# Editing a minibinder against a bacterial enoyl-CoA hydratase/isomerase family protein

Target sequence: MTDQTATDQASTDRTATDRTANVPAANGVTGPYATLRVSVADGVARVVIDNPPLNLYDAGVLVDLDRFVDAVGGDDDVRVIVFDSADPDFFLAHGDMTTVDDPDAFARLPVATGGNGEMNPMMRLHERVRALPQVTVGVLRGLARGGGAELLSALDMRFAALEHAGLSQVECGMGIIPGAGGTAYLPRLVGRARALEIVLGWQLVDAATAERVGWVNRAVPGAELDHVVDALAARVAALPPGVARTAVAAVDAAADDLAHGLREANAGFGALFAEPAAAELTRAALAAGAHTREGERRLEAVVAGLRRDGV

Starting binder: MKLTEDKRERLENLRVFIELYDSDFSGWYSRAFEYIVPGNPKLRKYAKKFDKKGILKVIDEYLAA

The two are predicted to dock like this:
């Protein structure tokens, strides 16, 4: 009944009221959505942005992404989120330029984190994405501009198709600046000088260049892109509980303060090392060939084999 | 006019979205409807003004067919 909970009940609830009693399970994560197609399998949520005709990052996409982030954030069965596009030419083309004729359009958006005077709703959504407990991976087959490039920059990792993928922050060419995190995210990815070239130059950056400067992790032939991403997502989703989140937190903690980051990493390492799974996996790796010359030449394959056996 | 399965699914999902929200969204409804059911004059009018009742009625007529 209500929109929100269950008698309402007790209604739709887009806020946290009781996480354990009425968790909108994986069903809430998968929709329905007007602009996303979401499936979950083997700990991986695949979020395909599907907003024809151009995959604009418009109000529909922003609201649906907000709904998705709200639903997935408490779902411990989702370990990895892969963002992709149904449009072969556009991941997200850019923000909706018709808002120039309706300057209050963002203020009216029904999103959980709405604007608060310090950050606009799209920027706050991207910060919620950055705060997700799941590992996030972007798949870039075509172009992403403006807010679309900013969403990708907010993700933990990005992989691009070599042939046709590209990114830009086009805003300065239109008399504004990136408004959804690009001026903050880019220097952390590519360094200050390259970030200024991208922002002030506002030109399209192709996939090979994006890899070279660090905007994307890798540009690979388009035919290989799904395999590369699926293998990574599966490997991350299979990690013991807490491992991925602890590693991400340790990396993030070091970004602004190396000594603090080292202390956080040491604490996280110690906690994980004390878990039975770490000892079990380590002993199994030794039995399967770690510390032998042949096992060390292919240690990643040795370790992957351990997880198939349920350790 | 009979919708493809894809367009029917899109319209069903859009109906849920519209029921959840009372806000006009910067012309997004107009673009979404033009993709699903191009050239419908009632939907063009209702989407442009965000006439929620009118929108839902026309959607339900399509889905009932």

Every structure and binding effect described here is a computational prediction, not a measurement.

## The two helices

Q: Is the L14R variant predicted to bind more strongly than the starting design?

A: No, far more weakly. L14, in the binder's first helix, only grazes target A34, and the arginine variant has no reliable pose. A charge may be unwelcome in place of this hydrophobic side chain, but the contacts cannot say why. The starting binder remains the working design.

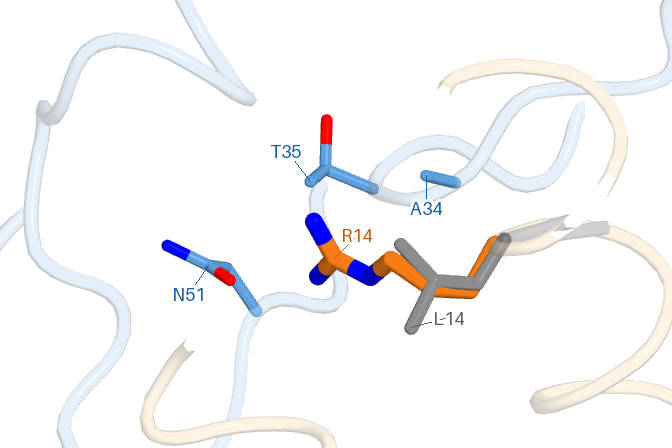
L14R, overlaid on the earlier pose near target A34, T35 and N51, with the old side chain gray, the new one orange and target residues blue. Here and below, any dashes link polar atoms that lie close in one sampled model; a bond that most other predictions lack is treated as absent in the text.

Q: Would A32R make a stronger or a weaker candidate for binding?

A: Stronger, the prediction suggests. A32, in the binder's second helix, has no lasting target contact. Arginine reaches across to hydrogen-bond with target N51 and the backbone of P52, which probably outweighs the lost salt bridge between binder R31 and target D58. Binder L20 also begins to pack against target R67. A32R joins the working design.

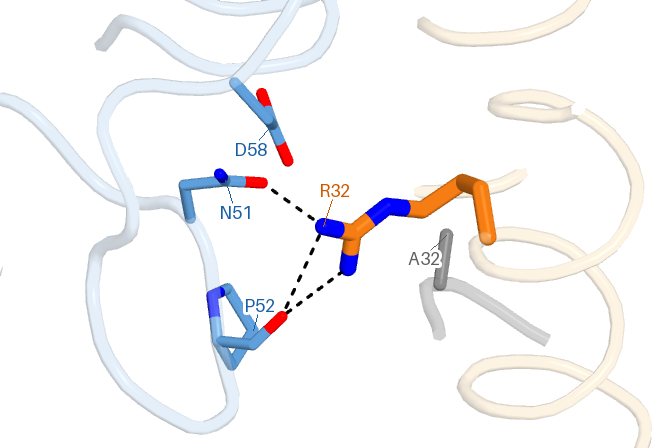
A32R beside target N51, P52 and D58.

## The connecting loop and its approach

Q: Following S23T, how does predicted binding compare with the working design?

A: It is better. S23, in the loop between the binder's helices, only brushes target R108. Threonine, with its extra methyl group, packs against target P110. The pose shifts, and binder F25 gains contact with target V63, so a snugger hydrophobic fit is a plausible cause. S23T is carried forward.

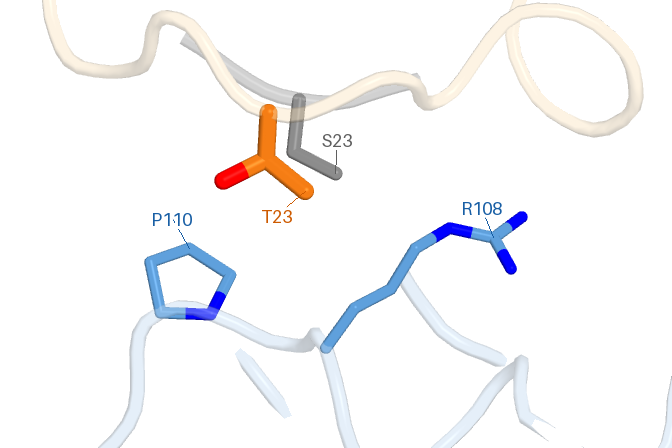
S23T with target R108 and P110.

Q: Does L20N weaken or strengthen predicted binding?

A: It weakens it. L20, at the end of the binder's first helix, rests against target R67, whose long stem offers a nonpolar surface. The polar asparagine keeps no steady contact, which likely accounts for the decline. Leucine stays.

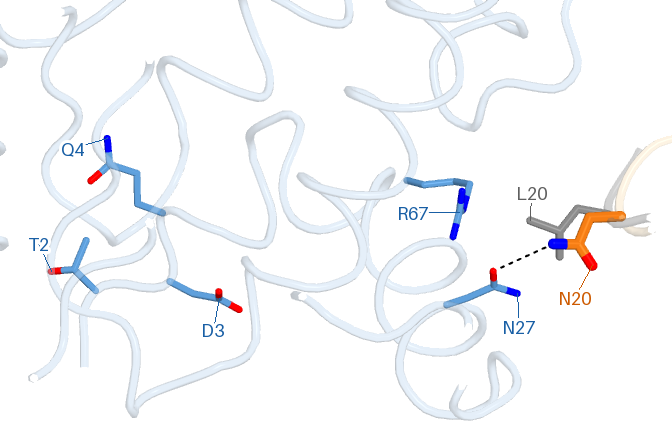
L20N near target R67, N27 and Q4.

Q: Is the Y21A variant expected to be a stronger binder than the working design?

A: No, much weaker. Binder Y21 lays its ring from the loop against target V63 and P110, and alanine is too small to reach them. Packing of binder L20 on target R67 and binder W28 on target T35 also disappears. The tyrosine appears to support the wider fit, and it is retained.

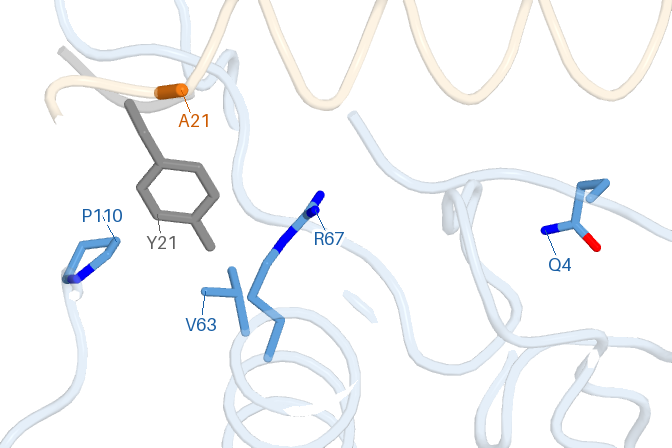
Y21A with target V63, R67 and P110.

Q: Would L14F, Y21R and R31Q together make a stronger or a weaker candidate?

A: Far weaker, by prediction, with no dependable pose. The edits enlarge binder L14 beside target A34, replace the ring lying on target V63 and P110, and remove the charge that pairs binder R31 with target D96. None can be blamed individually, and all are dropped.

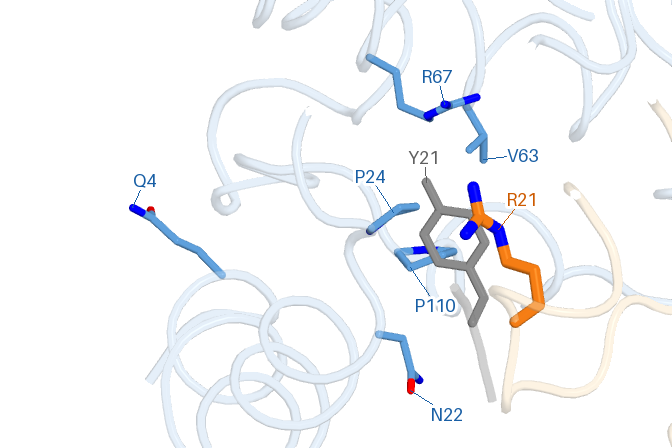
Y21R near target V63, R67 and P110.

## Around the target's V63

Q: Following F17D, how does modelled binding compare with the working design?

A: It is much worse. F17, in the binder's first helix, covers target A34, G60, V63 and D64. Aspartate keeps only the A34 packing and brings a negative charge close to D64. It does form a salt bridge with target R67, but that apparently cannot repay the lost ring and the repulsion. Binder W28 also loses its hydrogen bond to target D58. Phenylalanine stays.

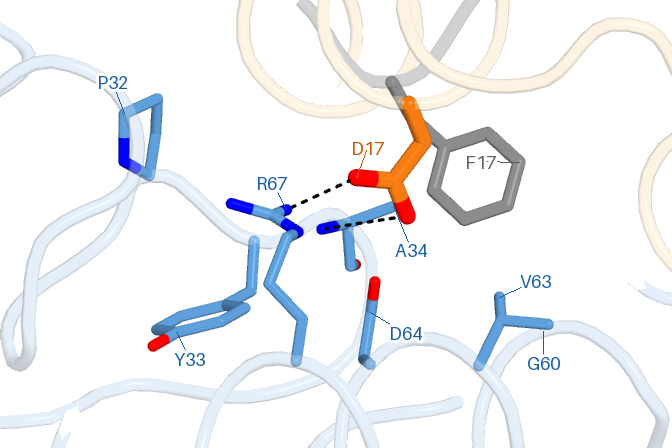
F17D among target A34, G60, V63, D64 and R67.

Q: Does Y21F weaken or strengthen computed binding?

A: It weakens it greatly. Phenylalanine still packs against target V63 and P110, although binder F25 loses V63 and binder W28 loses target T35. Since both alanine and phenylalanine fare badly, a ring alone seems insufficient. The tyrosine hydroxyl may matter, but no identified hydrogen bond explains why. Y21 is kept.

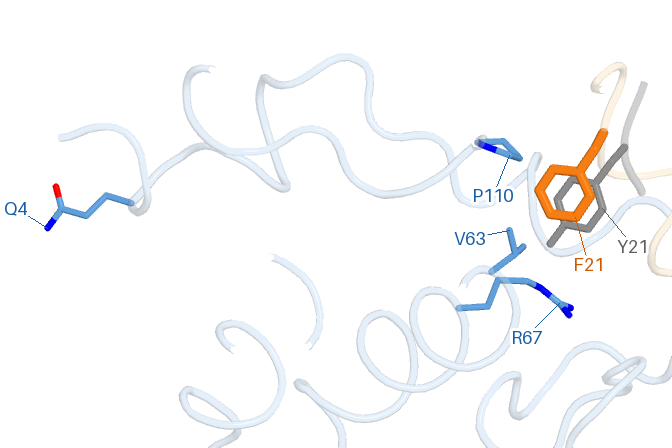
Y21F with target V63, R67 and P110.

## The first helix and the loop beyond it

Q: Is the variant with D6E, E9Q and Y21P predicted to bind more strongly than the working design?

A: No, far more weakly, and its placement is uncertain. Binder D6 and E9 both form salt bridges with target R37. The edits lengthen one acid and neutralize the other, while proline removes the ring at 21 and constrains the loop. Losing tyrosine could be enough, judging by earlier rounds, but the effects are not separated. The set is discarded.

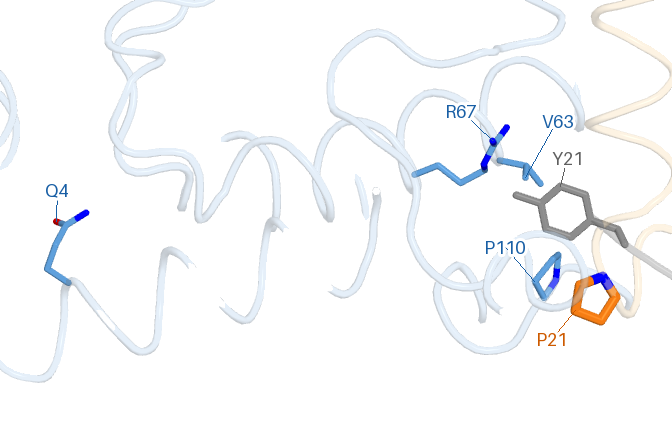
Y21P near target V63, R67 and P110.

Q: Would N13S make a stronger or a weaker candidate?

A: Much weaker, according to the prediction. Binder N13 sits lightly against target P32, Y33, A34 and R37, and the shorter serine grazes all but R37. Binder S26 even gains a hydrogen bond to target D102. These small changes do not explain so large a drop. Asparagine remains.

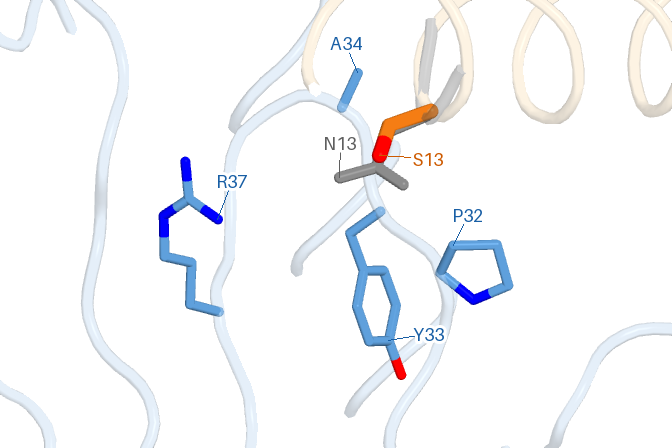
N13S beside target P32, Y33, A34 and R37.

## Around the target's A59 and G60

Q: Following L20M, F25V and W28F, how does predicted binding compare with the working design?

A: It is far worse, and the pose moves. Binder M20 keeps target R67 and adds P24. In the loop, valine at 25 holds target A59 and L109 and picks up A105, but loses V63 and P110. In the second helix, phenylalanine at 28 still packs against target T35, D58 and G60, yet lacks the indole NH that can hydrogen-bond to D58. The smaller side chains at 25 and 28 are plausible culprits, though neither is tested alone. Nothing is carried forward.

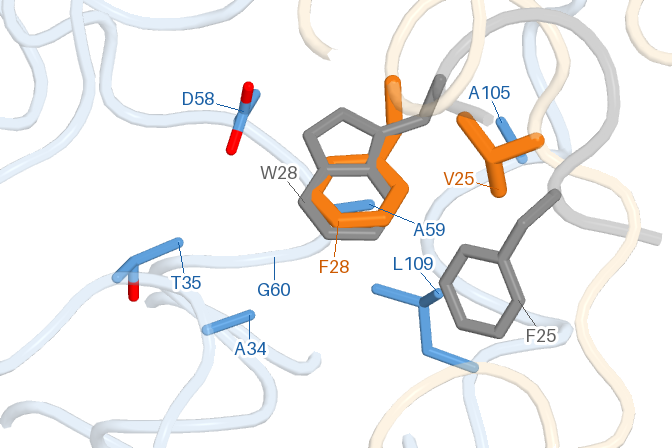
W28F and F25V with target T35, D58, A59, G60, A105 and L109.

Q: Do E9R, L20F and F25Y together weaken or strengthen modelled binding?

A: They weaken it sharply, again with a shifted pose. Binder R9 gains a salt bridge to target D50 but faces the like charge of R37, formerly its position's partner. Binder F20 leaves target R67 and merely skims N22 and V23. Binder Y25 keeps target A59 and L109 while losing V63 and P110. Any of these could contribute, and the working design is unchanged.

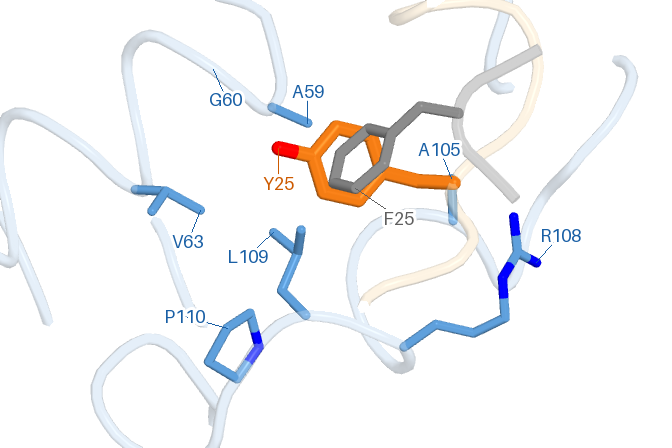
F25Y near target A59, V63, L109 and P110.

## The edges of the interface

Q: Is the E19D variant expected to be a stronger binder than the working design?

A: No, about equivalent. Neither acid at this position in the binder's first helix makes a steady target contact, so shortening it while keeping the charge plausibly changes little. E19 stays.

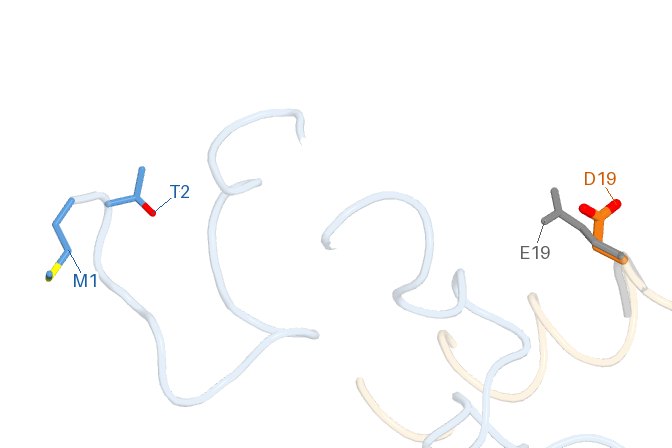
E19D with target M1 and T2.

Q: Would E9L, V16N and Y35R together make a stronger or a weaker candidate?

A: Far weaker, the model suggests, and no trustworthy pose emerges. Binder E9 gives up the charge that pairs with target R37. Binder V16 and Y35, which rest on target P32 and P52 respectively, become polar or charged. Prolines generally suit nonpolar or aromatic partners, but the responsible edit is unknown. None is kept.

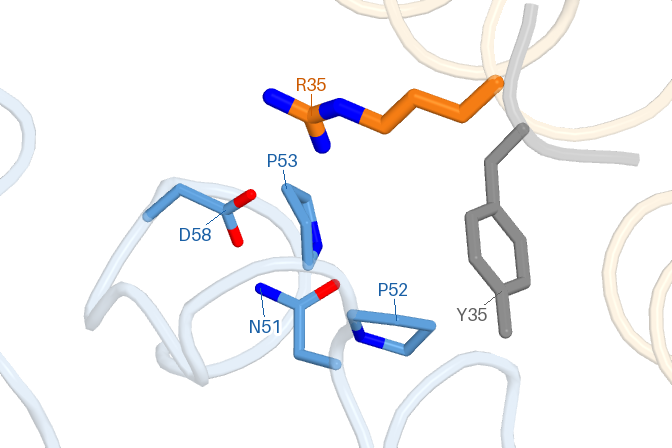
Y35R near target N51, P52, P53 and D58.

Q: Following E5P, L20M and G27A, how does predicted binding compare with the working design?

A: It is better. Binder M20 packs against target R67 as leucine did, while binder positions 5 and 27 have no steady target contact before or after. The contacts therefore leave the gain unexplained. Proline near the start of the first helix and alanine replacing glycine in the second might steady the fold, but no edit can take sole credit. All three are carried forward.

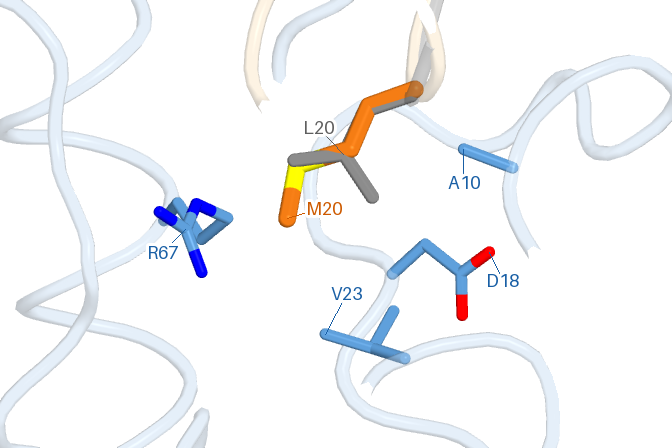
L20M, with the old binder overlaid on the new pose, near target V23 and R67.

## What this target wants from a binder

The best design carries E5P, L20M, S23T, G27A and A32R. It is predicted to bind far better than the start, with a confidently modelled interface.

Final binder: MKLTPDKRERLENLRVFIEMYDTDFSAWYSRRFEYIVPGNPKLRKYAKKFDKKGILKVIDEYLAA

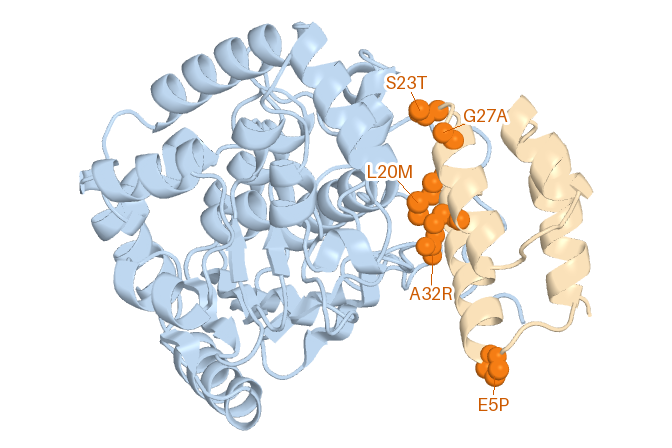
The final complex, with the target pale blue, the binder pale orange and side chains that differ from the start as orange spheres.

The predictions favor an aromatic core on the binder: F17 over target A34, G60, V63 and D64, Y21 on V63 and P110, and F25 across A59, V63, L109 and P110. Binder W28 adds packing and a hydrogen bond to target D58. The evidence is direct for F17 and Y21, while F25 and W28 are changed only alongside other edits.

Around that core, they favor binder T23 against target P110, leucine or methionine at 20 against target R67, and a long hydrogen-bond donor, arginine, at 32 for target N51 and the P52 backbone. The best design also keeps salt bridges from binder D6 and E9 to target R37, binder R10 to target D50, and binder R31 to target D96. Binder V16 and Y35 cover target prolines. None of these supporting residues is tested alone.

The predictions argue against an acid at binder position 17, asparagine at 20, and replacing Y21, even with phenylalanine. They also disfavor L14R and N13S, a reminder that a residue with little target contact is not necessarily free to change.